The target is a UbiC transcription regulator-associated domain-containing protein from Streptosporangiales, and the sequence used here may be just one domain of it.

The target sequence is: MTERKPRVVVRRALPTEPTVRGSASLFMTEAERQGVSAGRRMLYVGPEPAPVDVAEALEVGPGEPVLARRKLLLAGDVPVRIATSYLRLDLFGGTPLGEPGFVTPSLQAGIEALGHRFGRAEEHLVAREPSPQEAETLDLDPGEWVVRILRASYAADGTPVHVLETVCAASRHVFTITQVTGADEF

Its site offers two beta strands for a partner to pair with. Our starting design is a 64-residue minibinder: MIIKHIRLVEEKGKDPDGEPVMRVELEIEYEEDGETKVRTYRFDLRPGESFTIEVYNFDEFVLR

The binder's first strand runs along the target's Gly119 to Leu125, while its fourth strand meets the target around Ile177. Phe58, in a binder loop, rests on a hydrophobic patch that includes the target's Ala127, Trp145 and Val147. All structures and outcomes here are computed, so treat them as plausible predictions that no experiment has checked. Each round edits the binder and compares it with the parent, the best design so far.

Should Val9Gln, in the binder's first strand, bind worse than the parent? Yes, it is predicted to be worse. Val9 lies against the target's Glu122, whereas the glutamine variant finds no reliable binding arrangement. Valine's branched side chain favors a strand, so its loss may loosen the pairing.

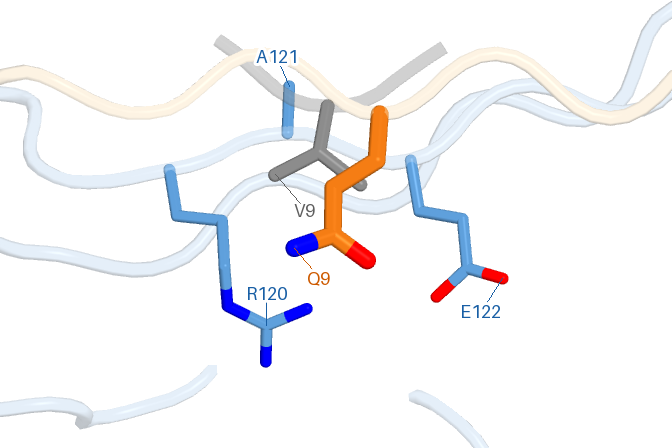
Val9Gln is shown with the old side chain in gray, the new one in orange, and the target's Arg120, Ala121 and Glu122 in blue. Dashes in these pictures mark polar contacts in a single prediction; some don't hold up in repeat predictions, and the text doesn't count them.

Is Ser50Asp, in the fourth strand, a stronger binder? No, the prediction is about equivalent. Serine only grazes the target's Val180, and aspartate brushes a few more residues without gripping any. Such light contact may explain why the new charge matters little. The parent stays.

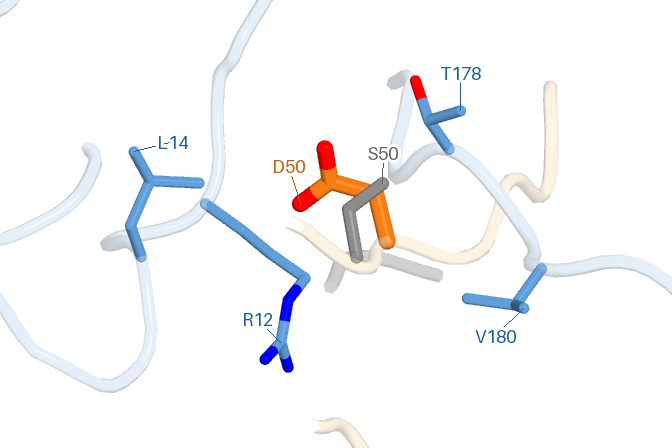
Ser50Asp is shown near the target's Leu14, Thr178 and Val180.

What impact does Glu11Leu have on binding? Negligible, by prediction. Both side chains rest on the target's Arg120, which suggests that this first-strand position supplies contact surface and has little need of a negative charge. The edit is not kept.

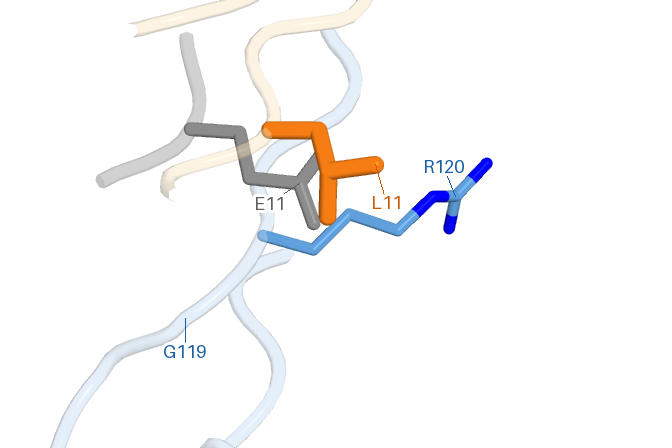
Glu11Leu is shown beside the target's Gly119 and Arg120.

Were the binder to carry Leu8Lys, how would it fare? Worse than the parent, the model predicts. Leu8, midway along the first strand, makes a backbone hydrogen bond with the target's Glu123, but with lysine no dependable pose emerges. One possibility is that its positive charge sits badly near the target's Arg21.

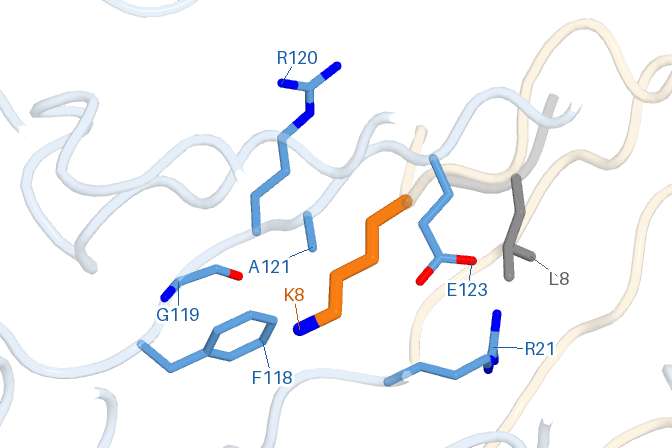
Leu8Lys is laid onto the parent's pose, with the target's Arg21, Ala121 and Glu123.

Should we expect Leu8Tyr to bind worse than the parent? No, it is predicted to bind far better. Tyrosine keeps the backbone bond to Glu123, presses against the target's Glu123 and Ile177, and hydrogen-bonds to its Gln179. The ring and its polar tip reach across both target strands, which probably explains the gain. This design becomes the parent.

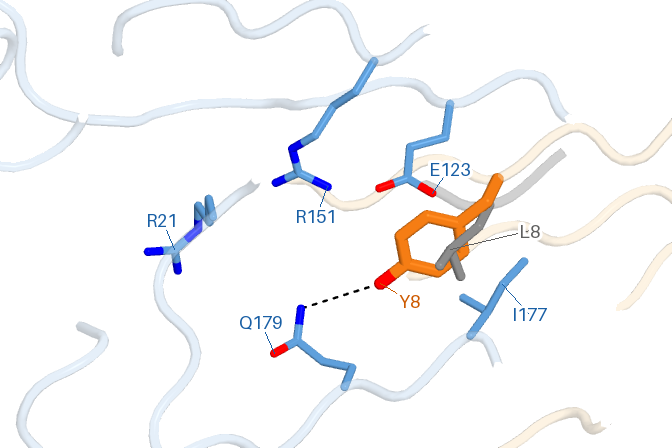
Leu8Tyr is shown among the target's Arg21, Glu123, Arg151, Ile177 and Gln179.

Does Val21Ile, in the binder's second strand, make a stronger binder? No, a far weaker one is predicted. Val21 only skims the target's Phe186, yet the isoleucine variant has no convincing placement on the target. The contacts do not explain so large an effect from one extra carbon.

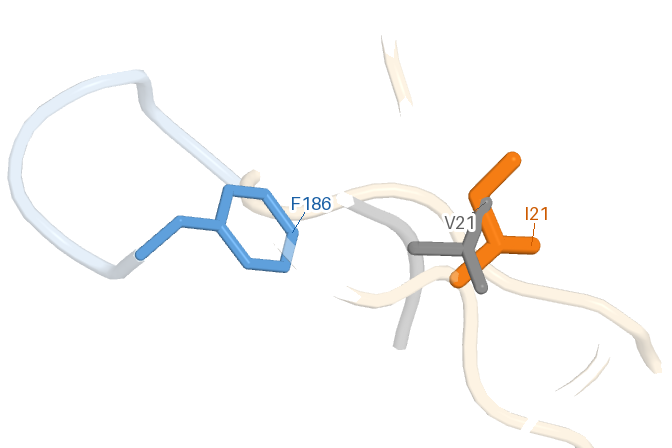
Val21Ile is laid onto the parent's pose beside the target's Phe186.

How does Ile53Ala affect binding? The predicted effect is negligible. Alanine gives up isoleucine's side-chain contact with the target's Ile177 but keeps the backbone hydrogen bond to it. Strand pairing seems to be the main job of this fourth-strand position. The parent is unchanged.

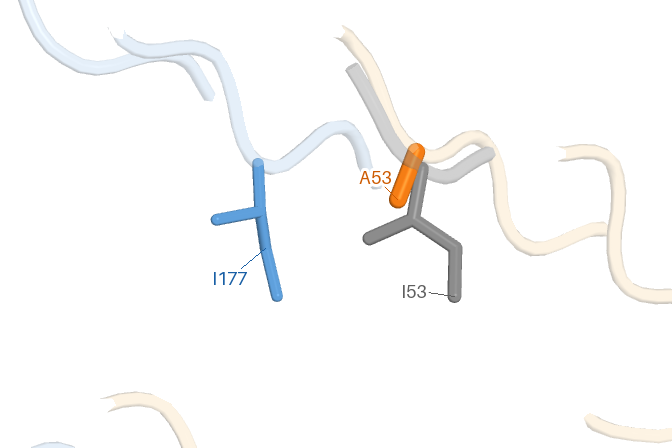
Ile53Ala is shown next to the target's Ile177.

How would the binder fare with Ile6Val, Val9Phe, Glu49Leu and Phe58Val together? Far worse than the parent, according to the prediction. Val6 loses side-chain contact with the target's Leu125, Phe9 loses Glu122, and Leu49 no longer makes backbone bonds to Thr181. Where Phe58 covers the target's Leu125, Ala127, Trp145 and Val147, valine reaches only Ala127. Thinner hydrophobic packing is a plausible cause, but no one edit can take the blame.

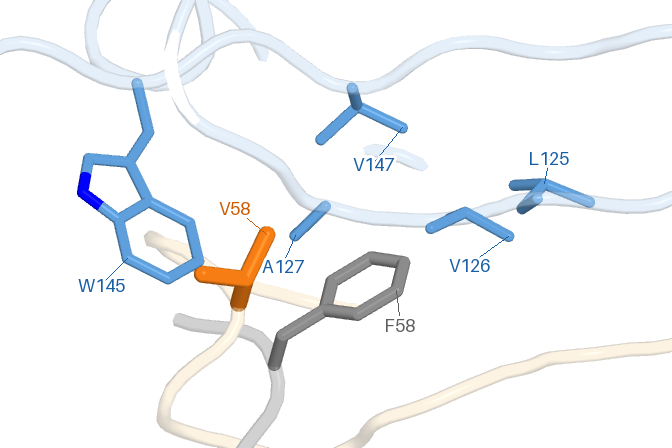
Phe58Val is shown against the target's Leu125, Val126, Ala127, Trp145 and Val147.

Should Ile6Ala on its own bind worse than the parent? Yes, far worse in the model. The backbone still pairs with the target's Leu125, but the side chain no longer packs against it, and the binder's Glu10 and Glu49 each lose a hydrogen bond to the target. Unlike position 53, this spot appears to need hydrophobic bulk as well as strand pairing.

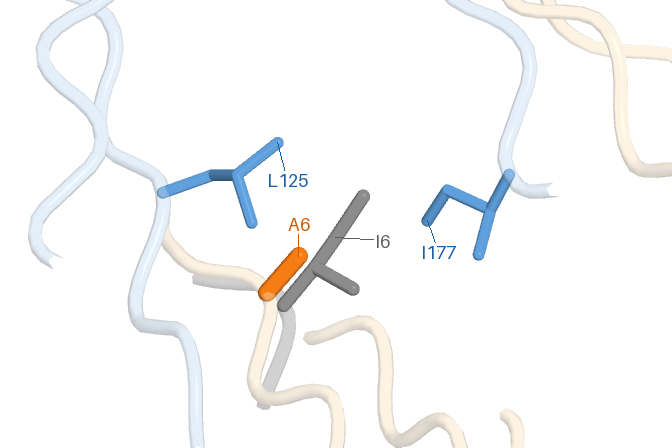
Ile6Ala is shown with the target's Leu125 and Ile177.

Is Tyr8Phe a stronger binder than the parent? No, it is predicted to be much weaker. The ring still meets the target's Ile177 and now leans on Gln179, but the hydrogen bond to Gln179 and the packing against Glu123 are gone. Since the edit removes only a hydroxyl, that group seems central to tyrosine's fit in these partly polar surroundings.

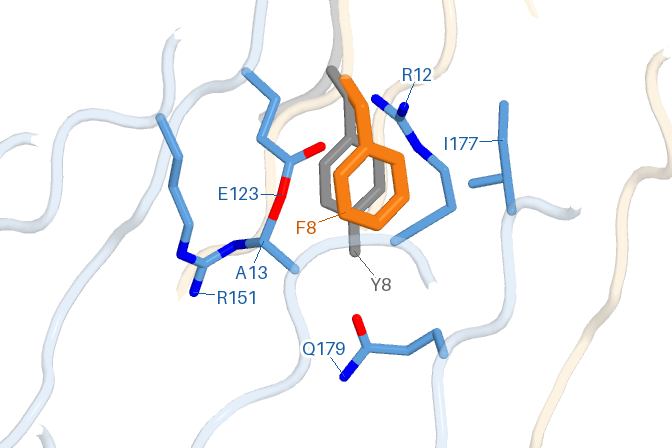
Tyr8Phe is shown among the target's Glu123, Arg151, Ile177 and Gln179.

What does Glu10Lys do to binding? Its predicted impact is strongly negative. From the first strand, Glu10 forms salt bridges with the target's Arg21 and Arg151 and a hydrogen bond with Gln179. The lysine variant yields no trustworthy pose, probably because it trades attraction to those arginines for repulsion.

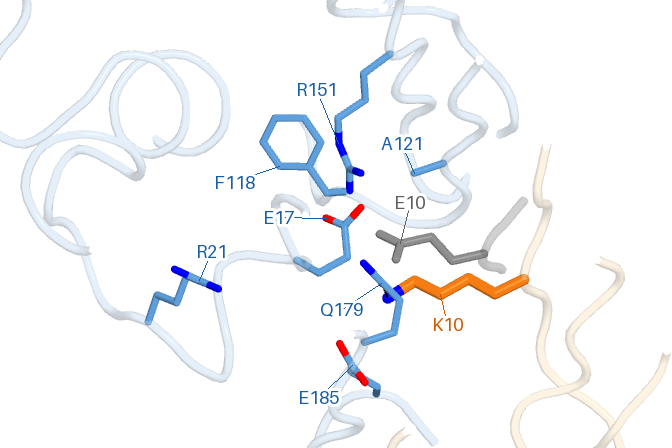
Glu10Lys is shown near the target's Arg21, Arg151 and Gln179.

Were the binder to carry Ile2Asn, Met22Ile, Arg46Tyr and Ile53Ala, how would it compare? It is expected to bind better than the parent. Position 2 has no lasting target contact before or after. In the second strand, Met22 touches the target's Gln179 and Phe186, while Ile22 touches Glu185 and Phe186. Loop position 46 keeps its backbone bond to Thr181, and Ala53 again keeps just its backbone bond to Ile177.

Nearby, the binder's Lys12 gains a hydrogen bond to the backbone of the target's Phe118, and its Phe51 gains contact with Ile177. Ile53Ala was neutral alone, so the other edits or the combination may account for the gain, but we cannot separate them. All four pass into the new parent.

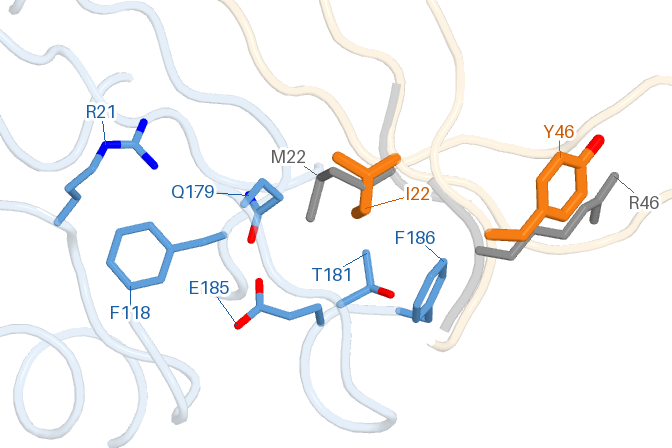
Met22Ile and Arg46Tyr are shown with the target's Gln179, Thr181, Glu185 and Phe186.

Should the combination of Glu10Tyr, Pro20Gln, Leu26Tyr and Phe51Asn bind worse? Yes, it is predicted to be far worse. Tyr10 makes new packing contacts and hydrogen-bonds to the target's Arg151, but glutamate's salt bridge and its bond to Gln179 disappear. Gln20 loses proline's contact with the target's Phe186, and Asn51 keeps its backbone pairing but loses the ring's contacts with Ile177 and Gln179. Position 26 only grazes Ile177 either way. The binder shifts on the target, and any of these changes could contribute.

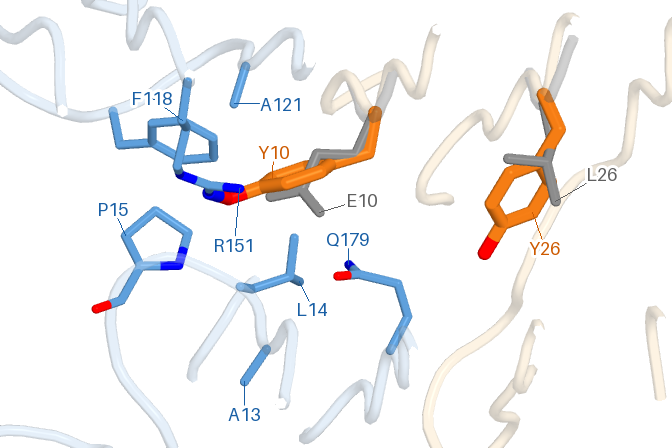
Glu10Tyr and Leu26Tyr are shown with the target's Pro15, Phe118, Ala121, Arg151 and Gln179.

Do Tyr8Met, Glu11Arg, Glu54Pro and Phe58Leu together give a stronger binder? No, a much weaker one is predicted, and the model cannot place it with confidence. In this parent, Tyr8 lies against the target's Arg21, Glu123 and Ile177, and Phe58 covers the hydrophobic patch. Both rings are removed here. Arg11 also puts a positive charge where glutamate met the target's Arg120, and proline may distort the fourth strand. Their separate effects are unknown.

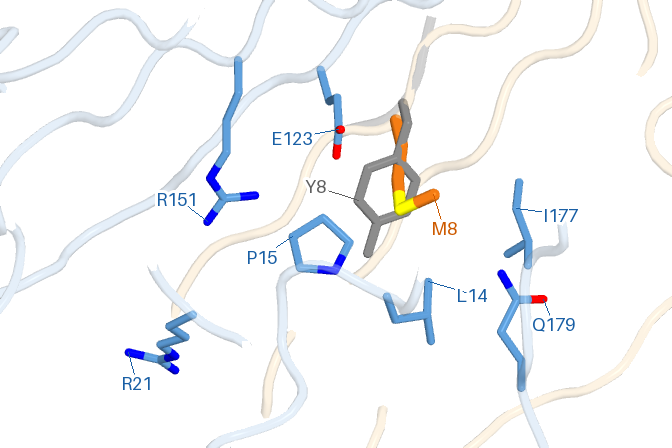
Tyr8Met is shown among the target's Arg21, Glu123, Arg151, Ile177 and Gln179.

What is the joint impact of Tyr8Trp, Glu11Lys, Val21Tyr and Ala53Ser? Strongly negative, the model suggests. No settled pose is found, so there are no new contacts to inspect. Tryptophan is bulkier than tyrosine and lacks its hydroxyl, lysine may repel the target's Arg120, and the binder's position 21 has already reacted badly to a larger residue. Serine should still allow backbone pairing with Ile177. None of these ideas is tested separately here.

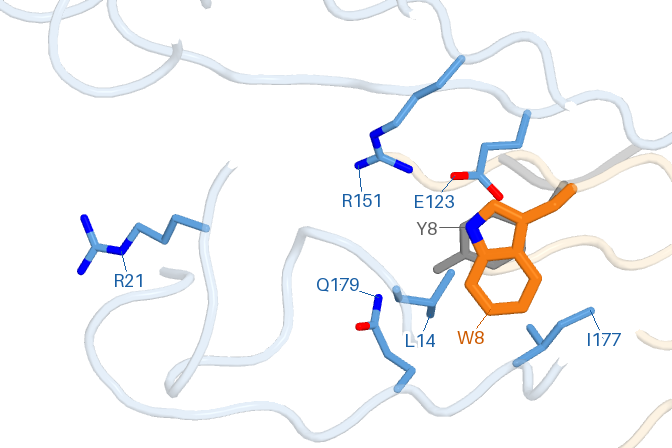
Tyr8Trp is shown among the target's Arg21, Glu123, Arg151, Ile177 and Gln179.

How would the binder fare with Glu49Leu alone? Worse than the parent, by prediction. At the start of the fourth strand, both residues make the same backbone bonds to the target's Thr181. Farther away, the binder's Lys12 loses its packing against Gly119, but the contacts offer no clear explanation. The parent keeps its glutamate.

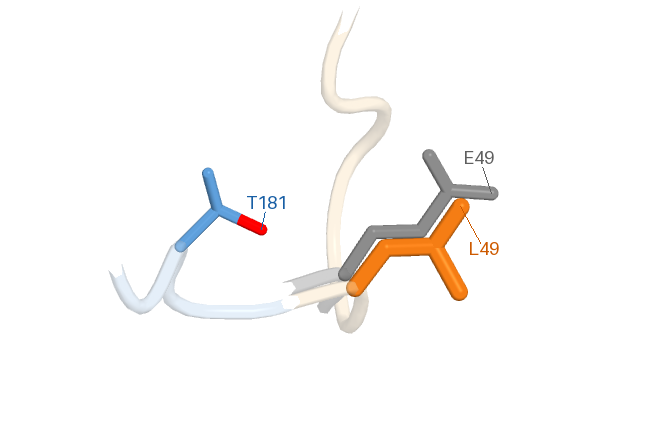
Glu49Leu is shown beside the target's Thr181.

Should Ala53Phe bind worse than the parent? No, it is predicted to be about the same. Phenylalanine keeps the backbone bond to the target's Ile177 and restores side-chain contact with it, to no evident benefit. This supports the idea that side-chain size matters little here, and alanine stays.

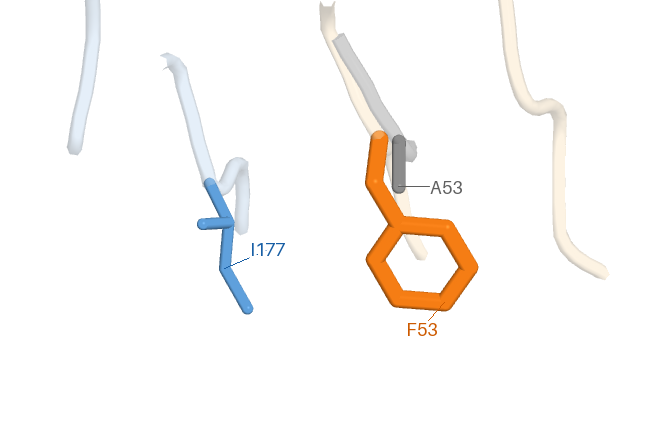
Ala53Phe is shown next to the target's Ile177.

The best design overall carries Ile2Asn, Leu8Tyr, Met22Ile, Arg46Tyr and Ile53Ala. It is predicted to bind far better than the starting design, and its interface is modelled with confidence.

Its sequence is: MNIKHIRYVEEKGKDPDGEPVIRVELEIEYEEDGETKVRTYRFDLYPGESFTAEVYNFDEFVLR

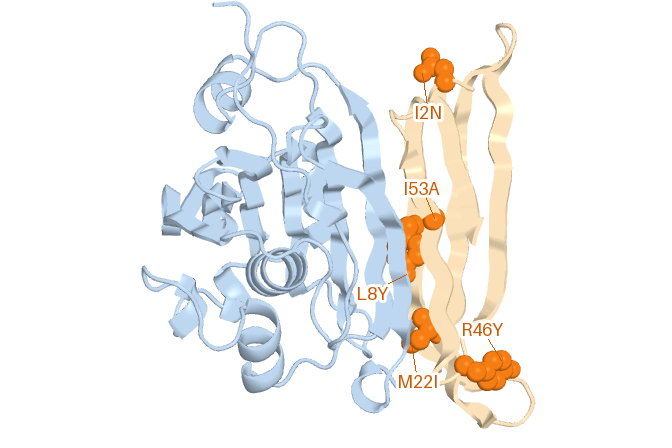
The whole final complex is shown with the target in pale blue, the binder in pale orange, and the side chains that differ from the start as orange spheres.

For this target, the predictions favor a binder that pairs its backbone with both strands of the site and anchors itself through a few side chains. The clearest are isoleucine at binder position 6 against the target's Leu125, tyrosine with its hydroxyl at 8 between Glu123 and Ile177, and glutamate at 10 facing Arg151. Phe51 and Phe58 cover hydrophobic surface and look worth keeping, although they were changed only alongside other edits.

The predictions also favor retaining the binder's Val9, Val21 and Glu49, for less certain reasons, while positions 11, 50 and 53 tolerate the single edits tried. They argue against lysine at 8 or 10 near the target's arginines, against trimming Ile6, and against enlarging Val21.